Designing a minibinder against a Thermodesulfobium DUF503 protein

The face of a β-sheet poses a mixed chemical problem: hydrophobic side chains lie among hydroxyls, charges and backbone groups, and a binder must cover them without stranding polar atoms away from water. The site here, on the DUF503 domain-containing protein from Thermodesulfobium, was made mostly of such strands. All structures and effects described come from a structure prediction model, and real binding may differ.

Target sequence: MIRTCLIEFELYFPYIVSIKEHRKIMQAIISNIKKQNISVLEILNKNIRSSTLYLSAVKENEVDIHRLYDYYINFFLDRPDIRLISYNIEIY

Starting binder, 86 residues: SSRKRAILFALIFLQAIEQYEEEGLTLEEMMEKFEVYAKALGFEITEEVEKVAYEFLKAFIDNNLDDQELLEALESNPIFSKLFEQ

Backbone model:
Amino acid sequence: MIRTCLIEFELYFPYIVSIKEHRKIMQAIISNIKKQNISVLEILNKNIRSSTLYLSAVKENEVDIHRLYDYYINFFLDRPDIRLISYNIEIY
Amino acid sequence: SSRKRAILFALIFLQAIEQYEEEGLTLEEMMEKFEVYAKALGFEITEEVEKVAYEFLKAFIDNNLDDQELLEALESNPIFSKLFEQ
Repeated sequence: MIRTCLIEFELYFPYIVSIKEHRKIMQAIISNIKKQNISVLEILNKNIRSSTLYLSAVKENEVDIHRLYDYYINFFLDRPDIRLISYNIEIY
Repeated sequence: SSRKRAILFALIFLQAIEQYEEEGLTLEEMMEKFEVYAKALGFEITEEVEKVAYEFLKAFIDNNLDDQELLEALESNPIFSKLFEQ
């Protein structure tokens, strides 16, 4: 059954000192996500060291949505430059 | 929450743009695909909503609107406010 989702990641950037560094890191990540046919939107905060990232995708089944979710959870957990503060998913 | 619904709407909008760019569709064709996605997720697309969404789509494609500005416009425009209160 075809499913859609809304994925939310709360991200913290402990080592950056400028918004330019934040944008450089996130532009690379966002560009790669878009190449995977995943819709993505970043919400910037006043704190240059934090942001919220939303992903949405359409998949043929719920298993593929969970695989995508797990993939990006691990992607952010494995990075030394970003701390994954929280994550959530809604499936439709 | 109304904020999550606005974000979901913006994401559908952005997805429609990315798919249309790959296929070389017209603005009208992009709008039709967007409406199908939005209605499938429970958004009521009235003629008034459709007209404003079309103008946002055009502005985005013309590089006169970015994704942050799109979300802000969706959240501040009263035409969309009832749409997101679900």

At the start, binder helix 1 met the target through K4, I7, L8, L11 and E18, helix 2 through L41, and helix 4 through D67, Q68 and L71. A script chose the substitutions, all in the binder, and each design was built on and compared with the best design so far.

V36K, in helix 2, was predicted to be neutral. Neither valine nor lysine kept a contact with the target, so the new charge probably had little to act on. Valine stayed.

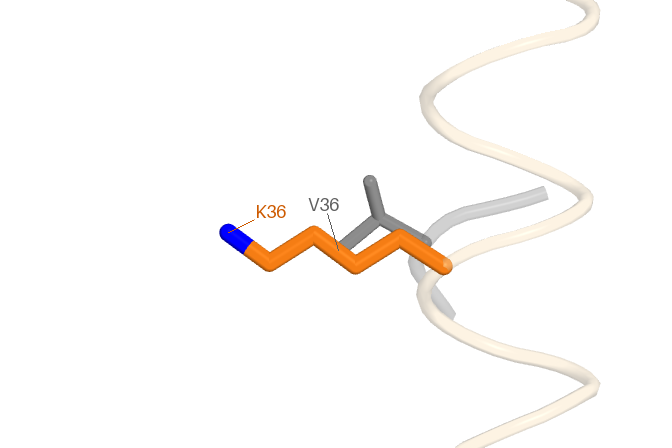
V36K, with the old side chain gray and the new one orange; target residues, blue in the close-ups, are too distant to appear here. The close-ups each come from a single predicted structure, whose polar contacts are dashed; the text counts only contacts that most of the models share.

I7G, in helix 1, was predicted to diminish binding sharply. Isoleucine had rested against target Y54, and with glycine the model could not place the binder reliably. Glycine removes the packing surface and also favors helices poorly, and either could have contributed.

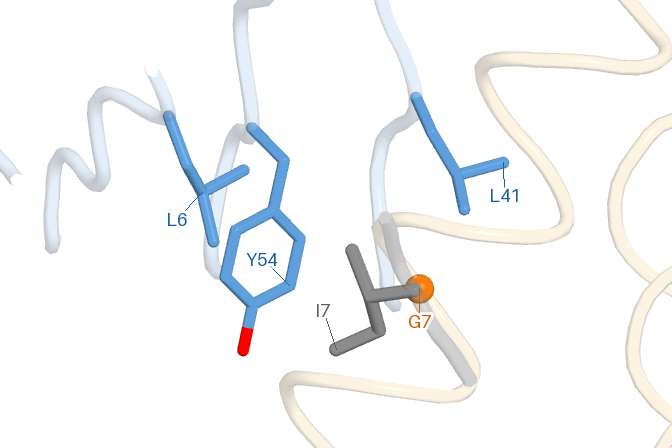
I7G beside target L6, L41 and Y54.

With L41H, in helix 2, predicted affinity was about unchanged. Leucine had packed against target T4 and Y92, whereas histidine kept T4 and hydrogen-bonded to target S56. Elsewhere, binder Q68 lost its bond to the backbone of target E42. Gains and losses may have cancelled, and leucine was retained.

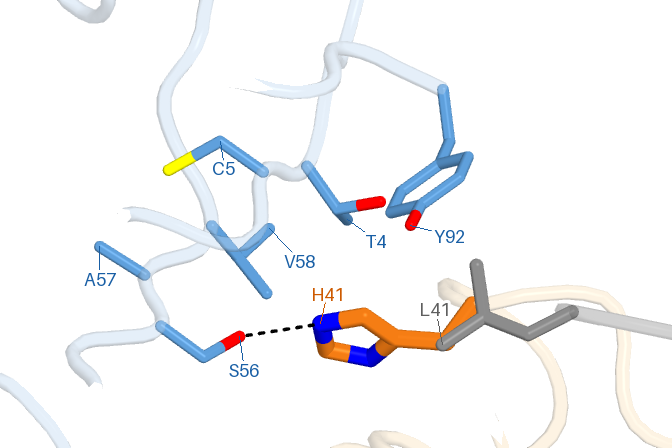
Binder L41H with target T4, C5, S56, A57, V58 and Y92.

I7N and Q15F together, both in helix 1, were predicted to be strongly deleterious. Binder I7 had lain against target Y54, while Q15 had only grazed target S39, S56 and A57. The variant had no dependable binding mode. A polar amide in place of isoleucine or a bulky ring in place of glutamine could have been responsible.

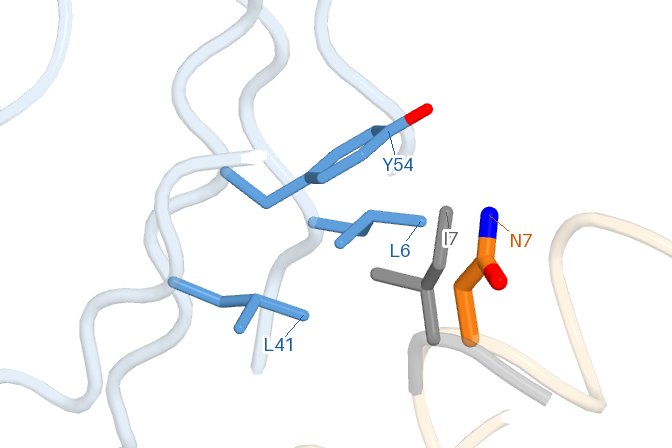
I7N near target L6, L41 and Y54.

Q68I, in helix 4, made the design less likely to bind, by the model. Glutamine had hydrogen-bonded to the backbone of target E42, which an isoleucine side chain cannot do, and no lasting contact replaced it. That loss is a plausible cause, although the L41H design had shed the same bond at no net cost.

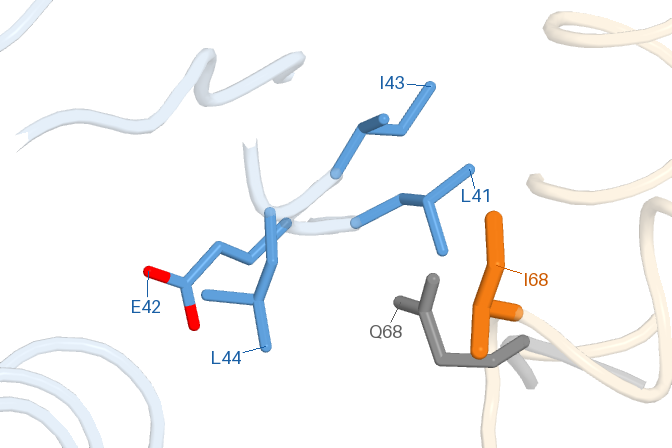
Q68I alongside target L41, E42, I43 and L44.

Binder L41I was predicted to leave binding much as it was. Isoleucine met target T4 and Y92 as leucine had, consistent with an even exchange between hydrophobic side chains of equal size. The starting sequence remained the best design so far.

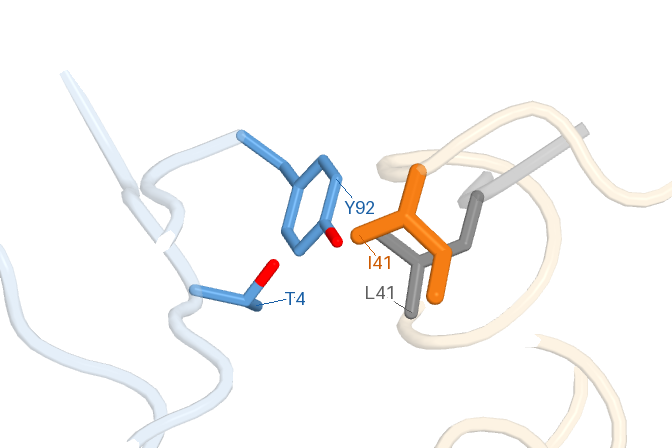
Binder L41I with target T4 and Y92.

Predicted affinity decreased steeply with L11R, in helix 1. Leucine had nestled among target S39, V40, L41 and S56, with a backbone hydrogen bond to S39. With arginine, no convincing complex emerged, probably because a long, charged side chain suits such an enclosed position poorly.

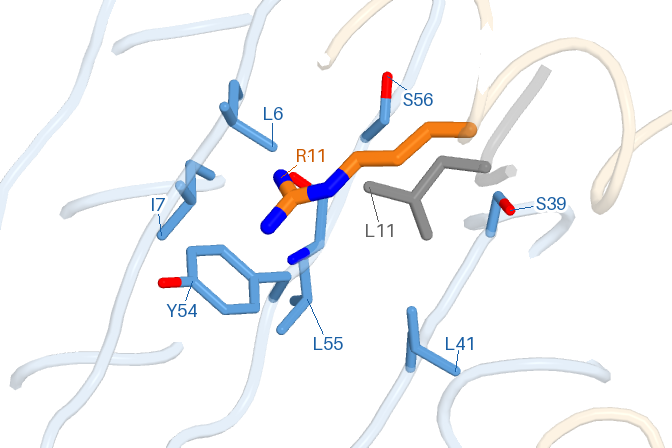
L11R, laid onto the earlier design's pose, with target L6, I7, S39, L41, Y54, L55 and S56.

Binder L41V was predicted to boost binding greatly. Valine touched the same target residues as leucine, T4 and Y92, so these contacts do not explain the gain. Being smaller than leucine, isoleucine or histidine, it may have let the helices settle closer to the sheet. This became the best design so far, and in it binder I7 also reached target I43, L8 reached target L6, and L11 reached target Y54.

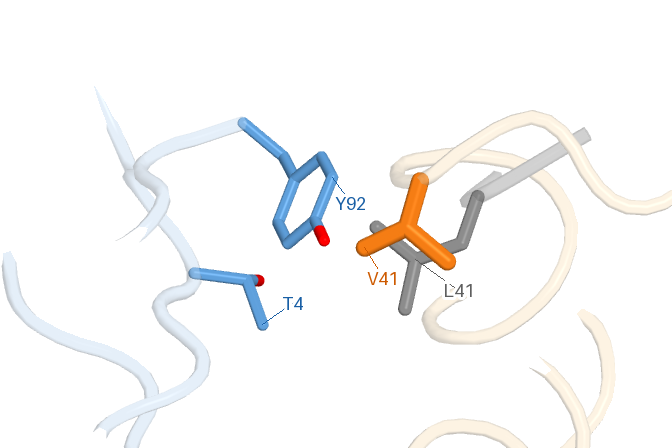
Binder L41V next to target T4 and Y92.

T26S, in a binder loop, was predicted to be deleterious. Neither residue engaged the target, and binder D67 even gained a salt bridge to target K34. The contacts leave this result unexplained, though an effect on the binder's own fold is possible.

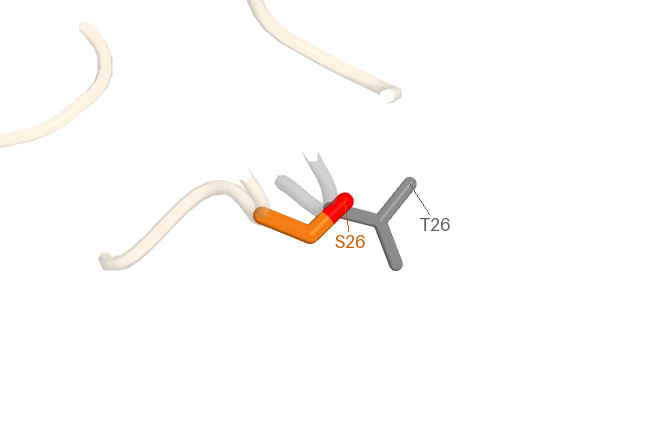
T26S, with no target residue near enough to be drawn.

Combining K4V and L8M in helix 1 left the design far less likely to bind, by the model. Lysine's salt bridge to target E90 gave way to a glancing contact between valine and target L6. Methionine kept leucine's contact with target L6 but exchanged Y92 for S56. Binder L11 also lost target Y54, while E18 gained contact with target K34. The cost cannot be assigned to either substitution alone, and neither was kept.

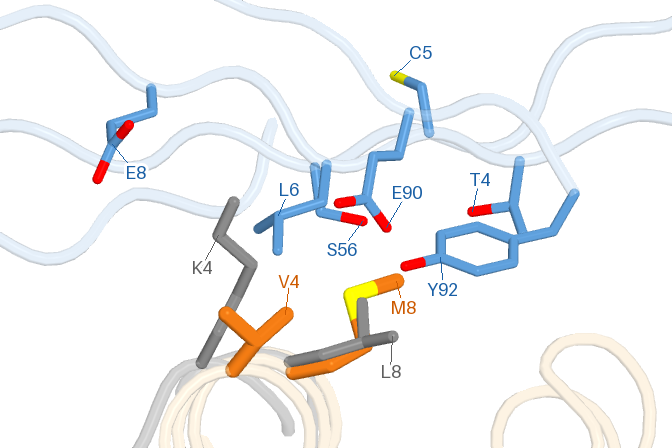
L8M and K4V among target T4, L6, E8, S56, E90 and Y92.

L11T was predicted to diminish binding severely. Leucine had spanned target S39, V40, L41, Y54 and S56, but threonine reached only S56 and lacked the backbone bond to S39. Binder I7 also slipped off target I43. A short, polar side chain apparently could not fill this space.

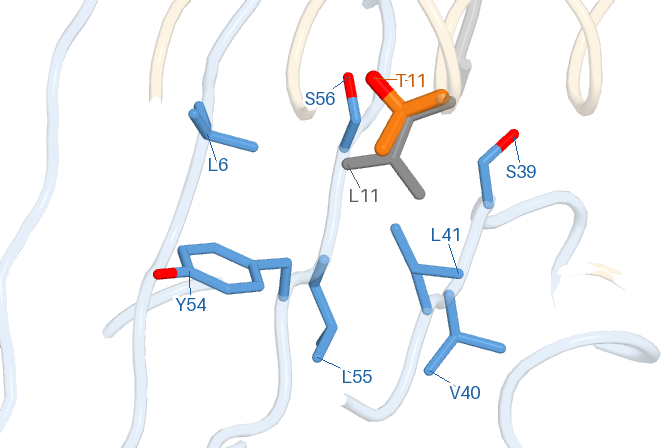
L11T facing target S39, V40, L41, Y54 and S56.

I7L brought a large decrease in predicted affinity. Isoleucine had bridged target I43 and Y54, whereas leucine held only Y54. Binder V41 lost target Y92 as well, although K4 added packing against target E90. As the two isomers are similarly hydrophobic, the position of the branch seems to have mattered.

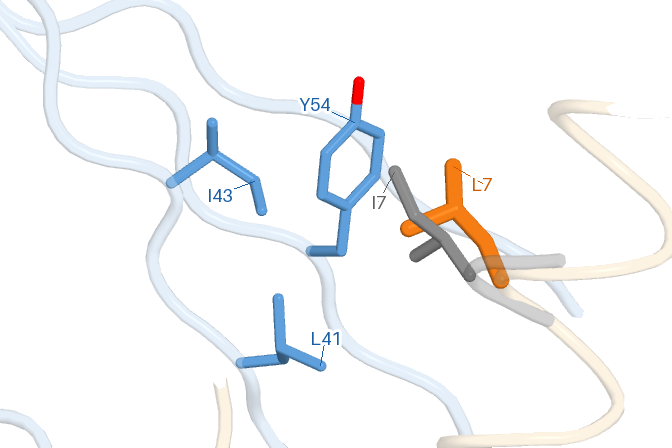
Binder I7L with target L41, I43 and Y54.

L8H and V41G together were predicted to be beneficial. Histidine preserved leucine's packing against target L6 and Y92 and added hydrogen bonds to target T4, S56 and the backbone of C5. Glycine gave up most of valine's contact with T4 and Y92. Elsewhere, binder L11 gained target L55, A40 gained target I2, and Q15 bonded to the backbone of target N37, while K4 lost its salt bridge to target E90.

An imidazole ring can both pack and hydrogen-bond, which suits a patch of hydroxyls among hydrophobic residues, and glycine may have made room for it. Neither substitution was tested alone, so they were carried forward as a pair in the best design so far.

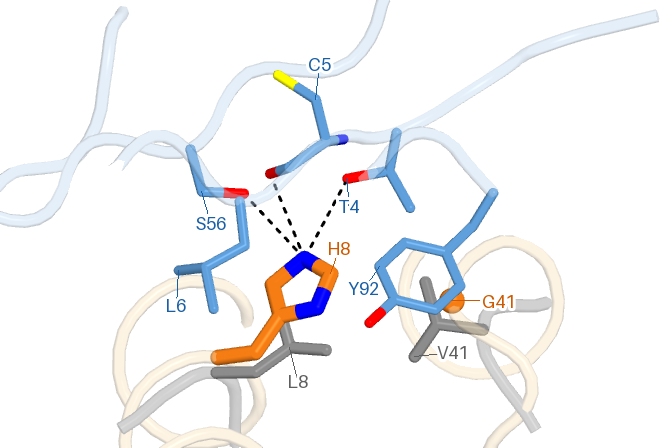
L8H and V41G with target T4, C5, L6, S56 and Y92.

V36K, tried on this new background, was predicted to be neutral. Valine now brushed target I2, and lysine packed against it, as did binder Y37. The extra contact brought no evident advantage, and valine stayed.

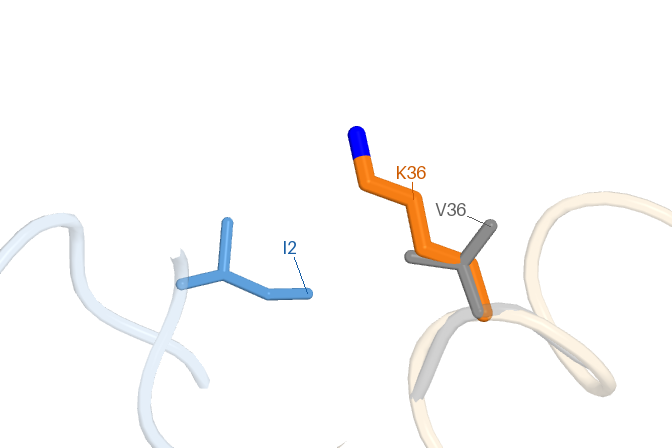
V36K beside target I2.

By the model, L11V made binding much less likely. Valine retained target L41 and S56 but lost S39, V40, Y54 and L55. Binder I7 lost target I43 and H8 lost its bond to target T4, while Q15 switched from target N37 to S39 and A40 gained target T4. Taken with the threonine result, this suggests that position 11 needed leucine's reach and shape as well as its nonpolar character.

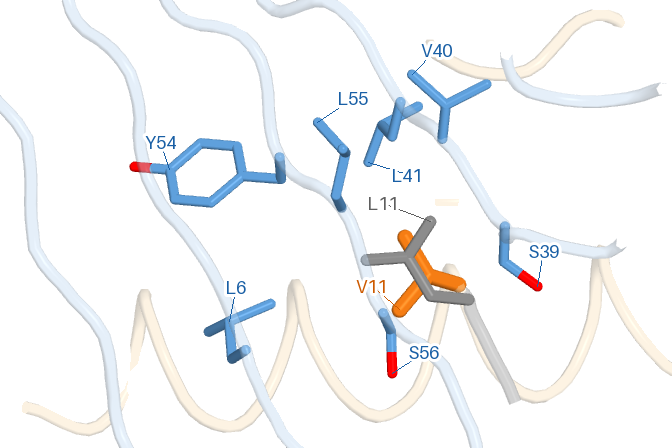
L11V among target S39, V40, L41, Y54, L55 and S56.

G41E was predicted to be highly deleterious. Glycine had sat just within reach of target T4 and Y92, and with glutamate the binder's placement became uncertain. The larger side chain may have crowded binder H8 or forced a charge away from water.

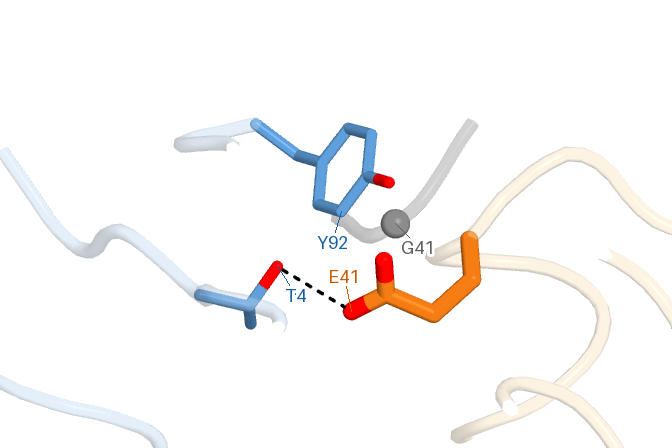
G41E near target T4 and Y92.

Predicted affinity hardly moved with A40V, in helix 2. Alanine had touched target I2, and valine extended this to target R3 and T4. The position seemed to tolerate the added bulk without profiting from it, and alanine was retained.

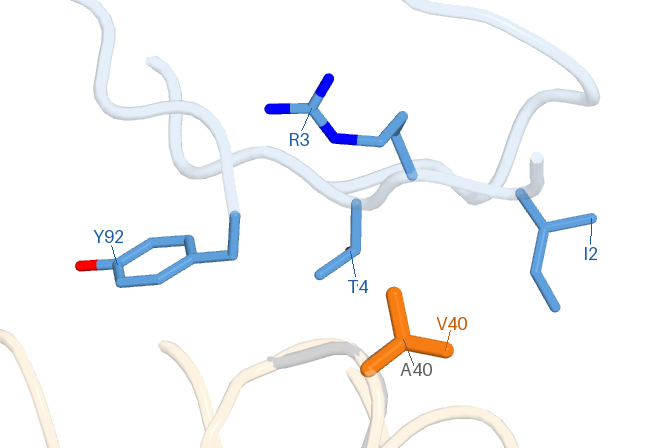
A40V with target I2, R3, T4 and Y92.

With E18M, in helix 1, predicted affinity increased. Glutamate had only skimmed target K34, I38 and S39, whereas methionine packed against all three and target N37. Glutamate had formed no salt bridge with K34, so a flexible, nonpolar chain probably made better use of the lysine's hydrocarbon stem and the neighboring loop. The substitution was kept.

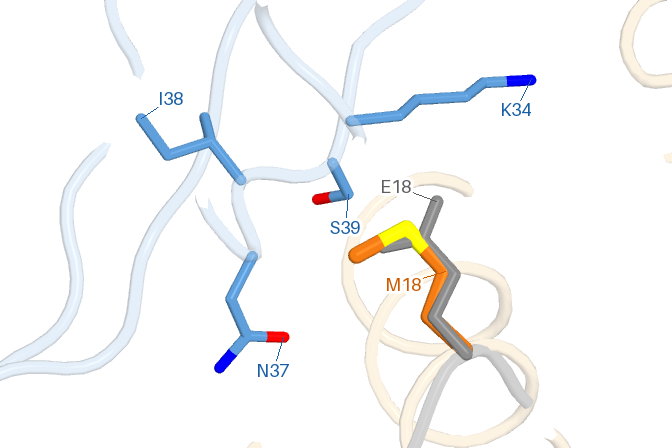
E18M alongside target K34, N37, I38 and S39.

That design was the best overall, differing from the start by L8H, E18M and L41G. Its interface was modelled with confidence, and it was predicted to be far more likely to bind than the starting design.

Final binder: SSRKRAIHFALIFLQAIMQYEEEGLTLEEMMEKFEVYAKAGGFEITEEVEKVAYEFLKAFIDNNLDDQELLEALESNPIFSKLFEQ

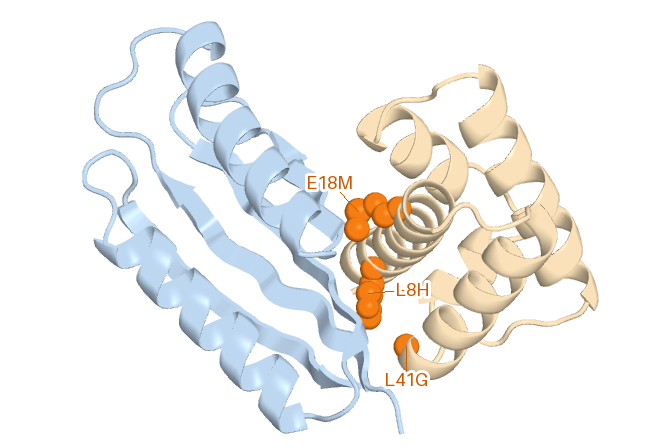
The whole final complex, with the target pale blue, the binder pale orange and the side chains that differ from the start as orange spheres.

Against this target, the predictions favored a helix anchored by closely fitted hydrophobic side chains: isoleucine at binder position 7 across target I43 and Y54, and leucine at 11 among target S39, V40, L41, Y54 and S56. They also favored methionine at 18 against target K34 and the adjoining loop, and a small residue at 41, either valine alongside L8 or, better, glycine paired with a histidine at 8 that bonded to target T4, C5 and S56. Polar binder residues completed the interface, with Q15 bonding to target N37, Q68 to the backbone of target E42, and K4 and D67 pairing with target E8 and K34, respectively. The predictions disfavored removing or reshaping the side chain at 7, shortening or charging the one at 11, and placing glutamate at 41 or isoleucine at 68, while extra contact from 36 or 40 made little difference.